The target is a DarT1-associated NADAR antitoxin family protein from Oscillospiraceae.

Target sequence: MKLSAFRLRLNGYTLENVFQSAKVFEKGGPYSDLLEVPPKEAKRDERLRTSGPLTGFRCQEGEFPLIPRTVFYDYIYISAVRQSLSGDEMRAVSEYNYFTDIEFNPAKSVNTQAGAVSIIKLMLEEYGRLPDFSGEEFIRWHREHVVYGQSLGIPASGRAKRQEM

Starting minibinder sequence: MKKAKESREYKVKSGDNDLYLTVKFESNNEEALELLDKIVENVKNGEIDEDVIEKFAKAVKKDPNSFLIHEKTEDSISITIFYK

Modelled complex:
């Protein structure tokens, strides 16, 4: 069962390449040429550090906000899993009840595998499968079902119901 | 003999190096729990001990109720654990 973010691919690209190539900054980006370089070179590209603050993500599937911070990563991870895992493998994932990341990185990492897998479990429980959401559908679903810090086991503080205002 | 699972929950920030560790880990694996405690103590002191992390990963892999992803890159060490 291949659930490593380092080994998963979305439409033939590593998640590292997809993630880095989608970053949009105040002074530049996205740098879609980063899809076609080795993942290590994509991560190290100087434009990612010299283009000012990150403002969001843009790819063929749409535009993704910075907040919730994990929404773009969760989208591409879950999309890659949907392309890769069989129904039997999905059922095996649904048998786990606890998901933990332990990460050691002097520069902060955006790797949230446990968070993304916990969302997969929620989707499997709710729908019996991983829905093929558009980017906009996924952002809306994510805001309604996921609270900041979900991947860390922090209790939910409540649901936002924007349409009720 | 049936052992109750022990829960460990930590949020640790080392101010000097911005090392962050947030863990919730439930297990009856005493070796893994002790190794996790060492990892947490090292992070509190701004330290990363790869040998202790490797031993932790091995101890968790012995548990048939767990699934572990252990990846090491040039810049990071990542462990993701699923439990039944």
């Amino acid at each position: 069962m291949k659930l490593s973010a380092f080994r998963l691919r979305l439409n033939g690209y590593t998640l590292e390449n997809v993630f880095q190539s989608a970053k949009v900054f105040e002074k530049g980006g996205p740098y879609s040429d980063l899809l076609e370089v080795p993942p290590k070179e994509a991560k190290r590209d100087e434009r990612l550090r010299t283009s000012g603050p990150l403002t969001g993500f843009r790819c063929q599937e749409g535009e993704f906000p910075l907040i919730p911070r994990t929404v773009f990563y969760d989208y591409i991870y879950i999309s890659a899993v949907r392309q890769s895992l069989s129904g039997d493998e999905m059922r095996a994932v649904s048998e786990y009840n606890y998901f933990t990341d332990i990460e050691f990185n002097p520069a902060k990492s955006v790797n949230t595998q446990a968070g993304a897998v916990s969302i997969i479990k929620l989707m499997l429980e709710e729908y019996g499968r991983l829905p093929d959401f558009s980017g906009e559908e996924f952002i809306r679903w994510h805001r309604e079902h996921v609270v900041y810090g979900q991947s860390l086991g922090i209790p939910a503080s409540g649901r936002a119901k924007r349409q009720e205002m | 003999m049936k052992k109750a699972k022990e829960s460990r929950e930590y949020k640790v920030k080392s101010g000097d190096n911005d090392l962050y560790l947030t863990v919730k880990f439930e297990s009856n694996n005493e070796e893994a729990l002790e190794l996790l405690d060492k990892i947490v103590e090292n992070v509190k002191n701004g330290e990363i001990d790869e040998d202790v992390i490797e031993k932790f990963a091995k101890a968790v892999k012995k548990d048939p109720n767990s699934f572990l992803i252990h990846e090491k890159t040039e810049d990071s060490i990542s462990i993701t654990i699923f439990y039944k």

All structures and binding effects described here are computed, and none has been measured.

Step 1. With the starting binder as the reference, what does L21->A + I39->Y + E71->S do?

Prediction: The variant ranks lower and is set aside. It shortens side chains in the binder's second and third strands and adds a ring to its first helix. Neither design can be placed reliably on the target, so contacts offer no explanation.

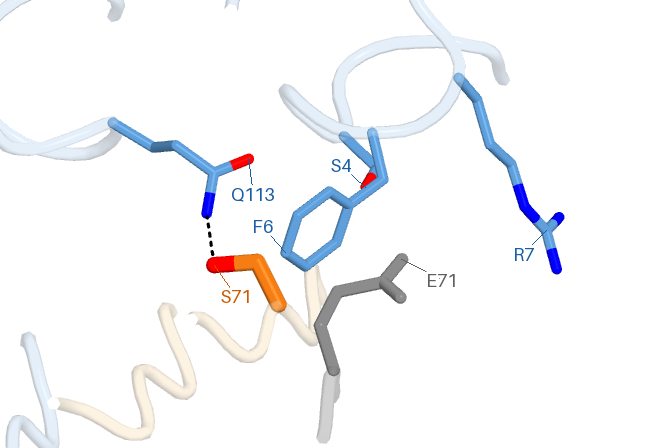
E71->S near target S4, F6, R7 and Q113, with the old side chain gray, the new one orange and target residues blue. The close-ups each come from a single predicted structure, whose polar contacts are dashed; the text counts only contacts that most of the models share.

Step 2. How does the starting binder respond to L36->F + D75->E?

Prediction: Predicted binding is weaker, and the reference stays. A first-helix leucine becomes aromatic and an acidic loop residue lengthens, but the binding mode remains too uncertain to interpret.

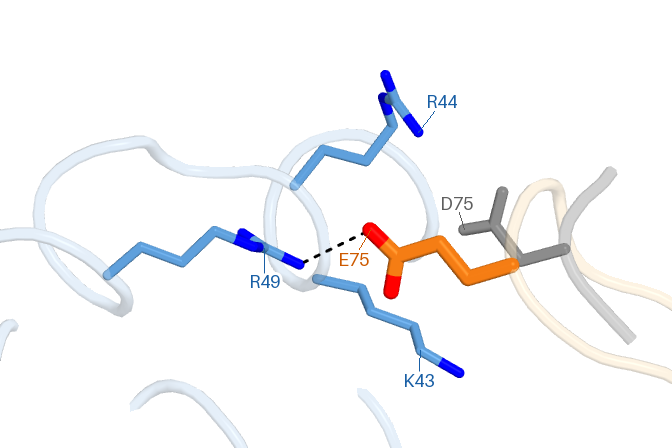
D75->E with target K43, R44 and R49.

Step 3. What follows from L21->S + N65->L + E71->I?

Prediction: These changes are predicted to diminish binding and are dropped. The binder's second strand gains a polar residue, while a loop and the third strand gain hydrophobic ones. Again, there is no dependable complex to show why.

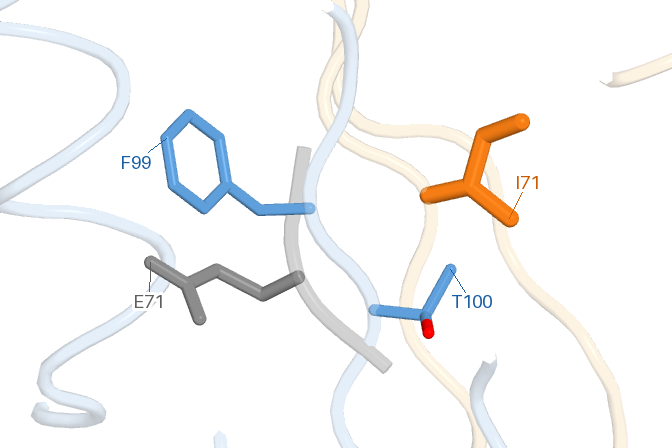
An overlay of E71->I beside target F99 and T100.

Step 4. How does N65->E + I79->L compare with the starting binder?

Prediction: It ranks far higher and becomes the reference. A credible complex now appears, in which binder L79, in the fourth strand, pairs its backbone with target I102 and rests against that hydrophobic side chain. Binder E65, in a loop, only grazes target Y96. Leucine may fit beside the target's isoleucine better than a beta-branched residue does, but neither change is tested alone.

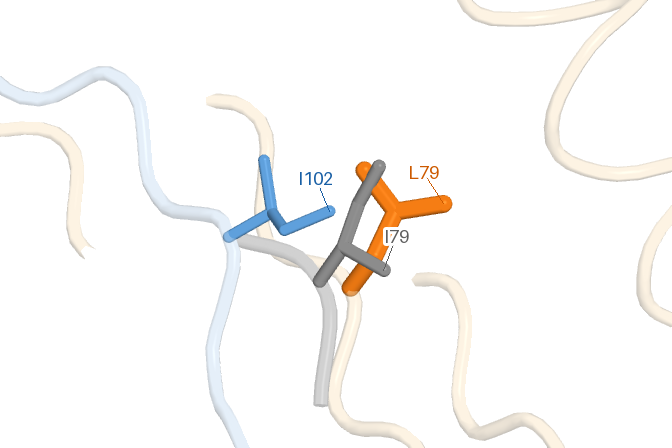
I79->L beside target I102.

Step 5. What is the effect of E9->S + K84->E?

Prediction: Predicted binding is much weaker, so neither change is kept. In the reference, the binder's terminal K84 lies against target E95 and Y96 and forms a salt bridge with E95, whereas binder E9 has no lasting contact. The variant loses its defined placement. Repulsion between the new glutamate and target E95 is a plausible cause, though the serine may contribute.

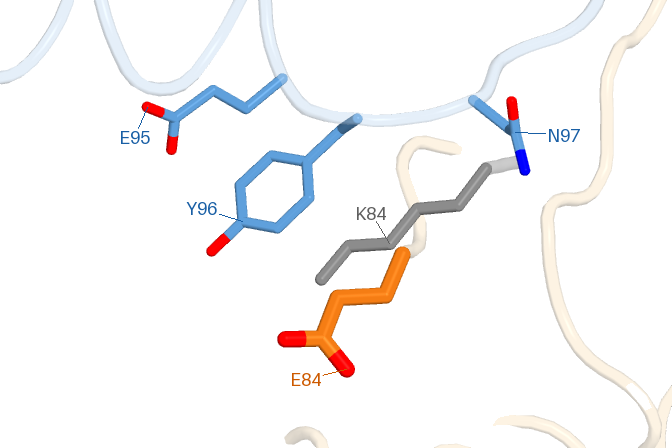
K84->E with target E95, Y96 and N97.

Step 6. Where does N17->Y + K24->Y + E26->F rank?

Prediction: It ranks higher and is the new reference. Binder loop residue 17, previously without a steady partner, now meets target F104 and N105. In the second strand, K24 had a backbone hydrogen bond to target T100; Y24 pairs its backbone with target F99 and covers F99, A114, G115 and S118. Binder E26 lay against target Y98; F26 pairs with the backbone of target N97 and nestles among N97, F99, S118, K121 and L122.

The rings probably bury this partly nonpolar surface better than charged side chains do. The binder also shifts, with its L19 replacing L21 and V43 against target F104, so no single change can take the credit.

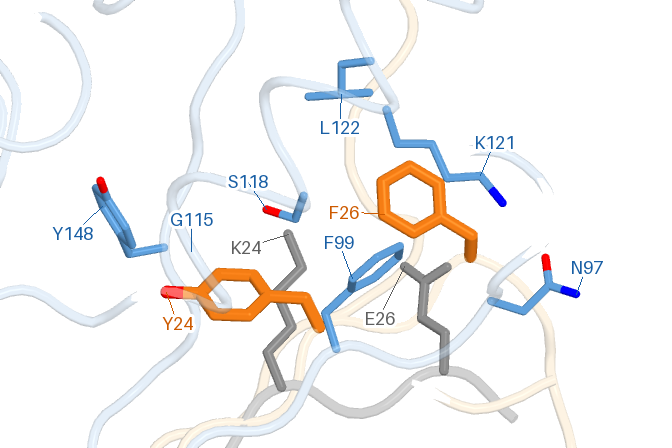
An overlay of K24->Y + E26->F with target N97, F99, G115, S118, K121 and L122.

Step 7. What happens with E50->Y + L79->Q?

Prediction: The pair is expected to reduce affinity sharply and is discarded. Binder E50, in the second helix, only brushed target F104, while binder L79 sat against target I102. The variant has no reliable docking position. Burying a polar glutamine against isoleucine is probably costly, although the bulky tyrosine could also interfere.

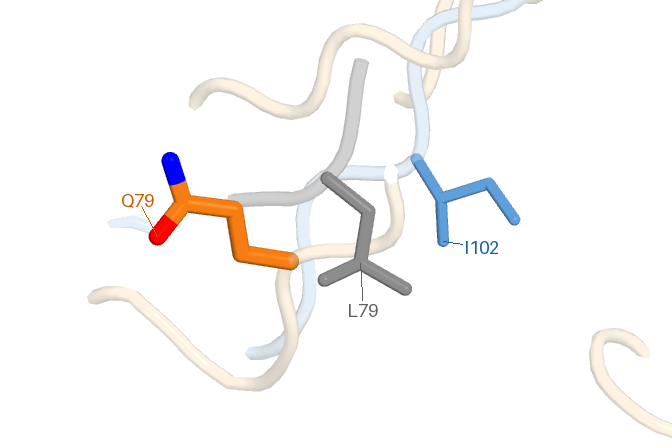
An overlay of L79->Q beside target I102.

Step 8. How does Y17->P + D75->P fare?

Prediction: It ranks far lower, and the reference holds. Binder Y17 leaned on target F104 and N105, which binder D75 touched lightly; with the prolines, no trustworthy complex emerges. Proline restricts the backbone and lacks an amide hydrogen, so it may distort either loop, besides removing an aromatic contact.

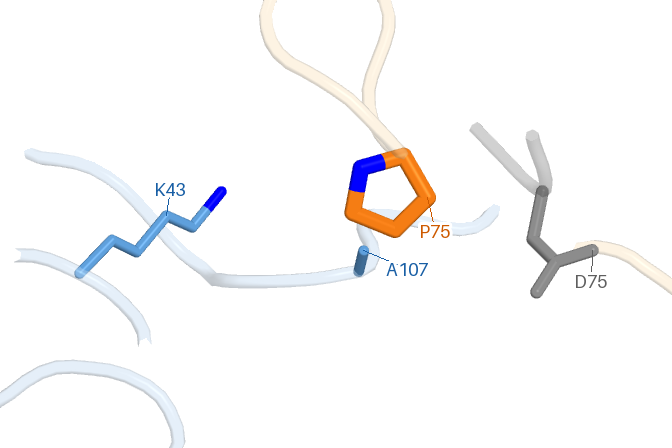
An overlay of D75->P with target K43 and A107.

Step 9. What does K11->E do on its own?

Prediction: It is predicted to boost binding and is carried forward. This first-strand position contacts target A156 with either charge. Elsewhere, binder A32 gains contact with target Y98 and binder S76 hydrogen-bonds to the backbone of target N105, while binder I69 leaves target Q113. The local contact does not explain the gain, which may be electrostatic or indirect.

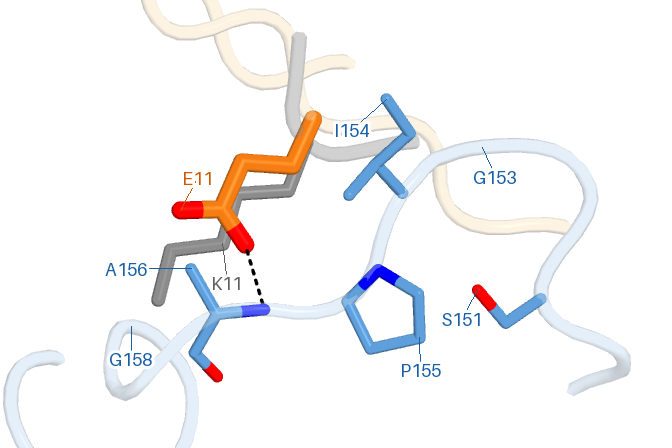
K11->E with target I154, P155 and A156.

Step 10. How does E9->D + Y17->F affect the design?

Prediction: Predicted binding is weaker, and both changes are dropped. In the current reference, first-strand E9 forms a salt bridge with target R69 and backbone hydrogen bonds with target Q150 and L152. D9 merely skims Q150, perhaps because aspartate is too short to hold the bridge. Binder F17 gives up the tyrosine's contact with target F104 and only brushes P106. Either loss could matter.

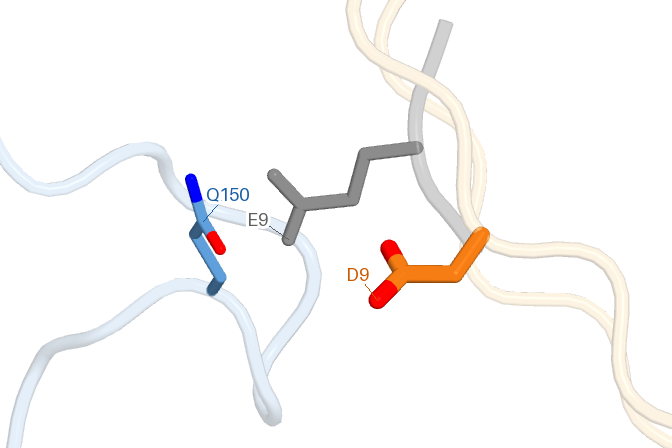
An overlay of E9->D near target Q150.

Step 11. What comes of K3->R + I69->L + Y83->L?

Prediction: Predicted binding is about the same, so the reference stays. Binder K3 touched target H145; R3 reaches target L122 and V147 and hydrogen-bonds to the backbones of E144 and H145. In the third strand, binder L69 keeps target L3 but loses S4. Binder L83, like the tyrosine, pairs with the backbone of target N97 and Y98 and lies against Y98. This suggests that position 83 can do without a ring, though opposing effects might cancel.

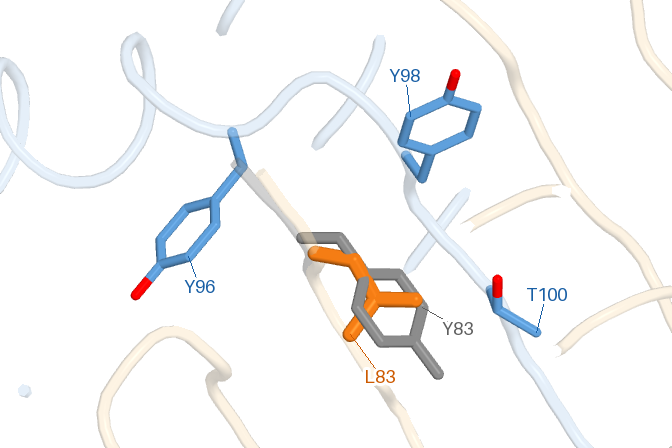
Y83->L with target Y96, Y98 and T100.

Step 12. Where does Y24->S + D75->L + F82->Y stand against the reference?

Prediction: It ranks far lower and is not kept. Its position on the target becomes uncertain. Serine is probably too small to replace binder Y24 across target F99, A114, G115 and S118. Fourth-strand F82 sat among target L3, Y96, F99 and V117, a hydrophobic site that may resist an added hydroxyl. Binder D75 had only glancing contacts, but its change cannot be ruled out.

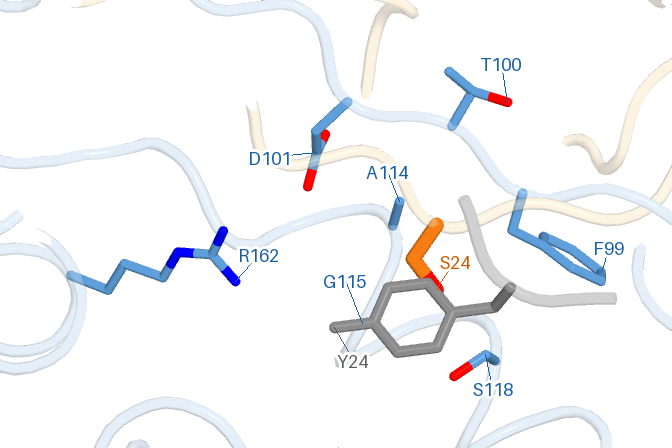
An overlay of Y24->S with target F99, A114, G115 and S118.

Step 13. What does D18->T do alone?

Prediction: It is expected to reduce affinity, so D18 stays. At the start of the binder's second strand, threonine keeps the backbone pairing with target N105 but loses a second hydrogen bond to it. Binder F67, S76 and L79 also lose contacts with target L3, N105 and I102, respectively. The scattered losses suggest an indirect effect on how the binder sits.

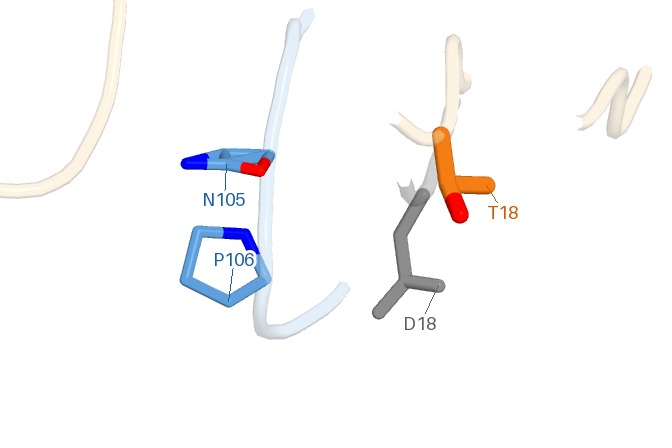
D18->T beside target N105 and P106.

Step 14. What is the result of L19->F + Y83->F?

Prediction: The pair is expected to enhance affinity and joins the reference. In the second strand, binder L19 contacted target F104, whereas F19 lies on target I102, possibly covering that hydrophobic side chain more fully. Binder F83 preserves the tyrosine's contacts with target N97 and Y98, so those need no hydroxyl. Binder N29 gains a backbone hydrogen bond to target Y98, while binder S76 loses its bond to target N105. The two changes' contributions cannot be separated.

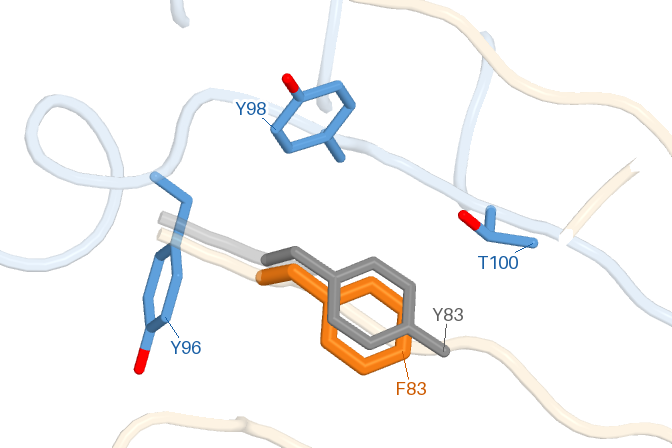
Y83->F with target Y96, Y98 and T100.

Step 15. How does K2->L + D18->T + E50->F compare?

Prediction: It ranks about level, leaving the reference in place. Binder L2 picks up a faint contact with target H145, and binder F50 meets target F104 as the glutamate did. This time binder T18 keeps both hydrogen bonds to target N105, so threonine's effect seems to depend on the surrounding sequence.

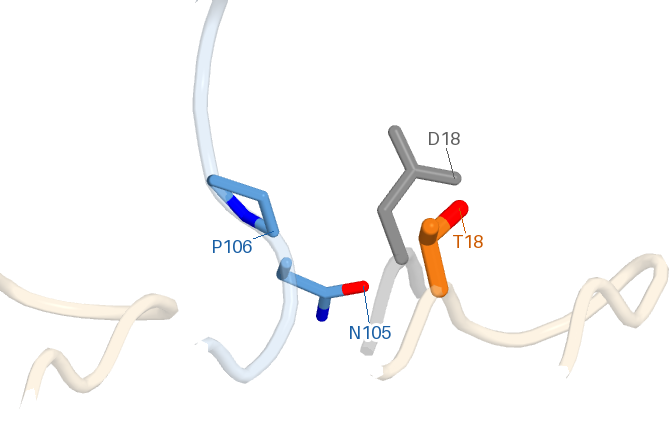
D18->T with target N105 and P106.

Step 16. What happens with S7->I?

Prediction: It is predicted to diminish binding greatly and is rejected. First-strand S7 only grazed target Q150, and I7 has no persistent partner, yet the binder shifts. Despite some new contacts, it loses the salt bridge from its E9 to target R69, the contact of its Y17 with target F104 and the backbone pairing of its D18 with target N105. A larger hydrophobic residue may reposition the strand, but its own contacts do not show how.

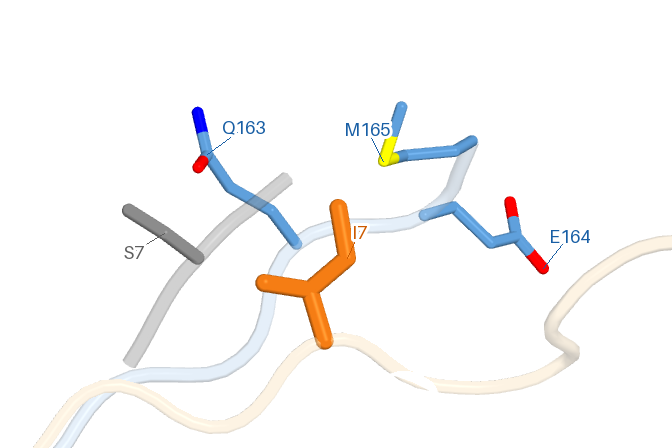
An overlay of S7->I with target Q163, E164 and M165.

Step 17. What does D18->T + K44->E + S78->F do?

Prediction: Predicted binding is much weaker, and the reference stands. Fourth-strand S78 hydrogen-bonded to target E103; F78 instead presses against target F6, D101, E103 and Q113. Covering two carboxylates with a nonpolar ring may cost more than the added contact returns. However, binder T18 also loses a bond to target N105, and binder Y20 loses its packing with target E103 and P106. First-helix position 44 has no steady contact with either charge. The cause is not isolated.

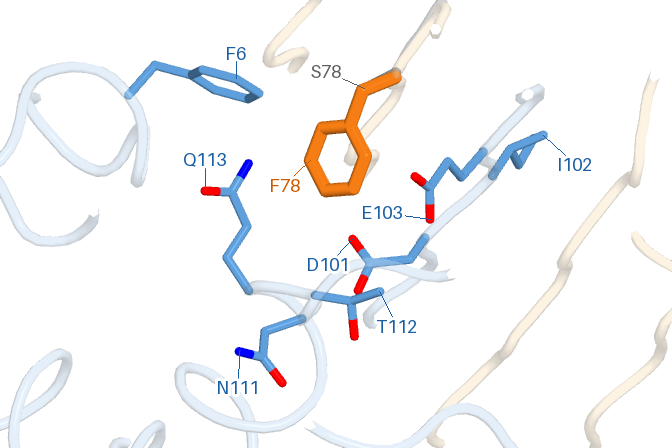
S78->F among target F6, D101, E103 and Q113.

The best design overall is the reference from step 14, which ranks far higher than the start and carries K11->E + N17->Y + L19->F + K24->Y + E26->F + N65->E + I79->L + Y83->F.

Final sequence: MKKAKESREYEVKSGDYDFYLTVYFFSNNEEALELLDKIVENVKNGEIDEDVIEKFAKAVKKDPESFLIHEKTEDSISLTIFFK

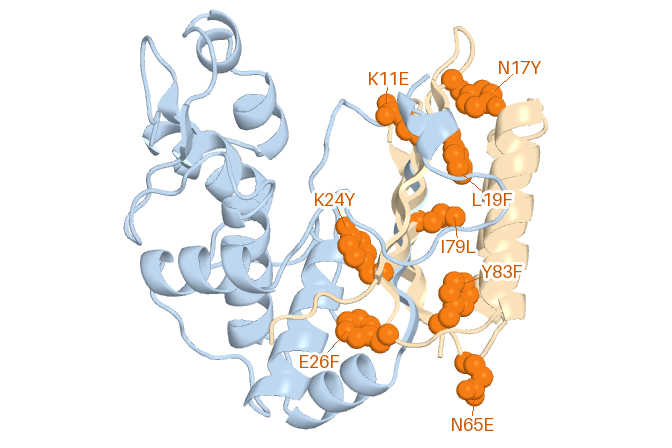
The whole final complex, with the target pale blue, the binder pale orange and side chains that differ from the start as orange spheres.

The predictions favor a binder whose second and fourth strands form backbone hydrogen bonds along target N97 to N105, with hydrophobic side chains covering the neighboring surface. That means aromatic binder residues at 24 and 26 over target F99 and the helix around S118, and phenylalanine at 82 among target L3, Y96, F99 and V117. Binder L79 and F19 cover target I102, binder Y17 meets target F104, and binder position 83 accepts several hydrophobic side chains against target Y98.

Among polar binder residues, they favor K84 opposite target E95, E9 opposite target R69, a small hydrogen-bonding S78 beside target E103, D18 at target N105, and glutamate at 11. They disfavor isoleucine at binder position 7. With less certainty, because these changes come in groups, they also disfavor an acid at 84, a polar residue at 79, a small one at 24, a ring at 78, an added hydroxyl at 82 and prolines in the loops at 17 and 75.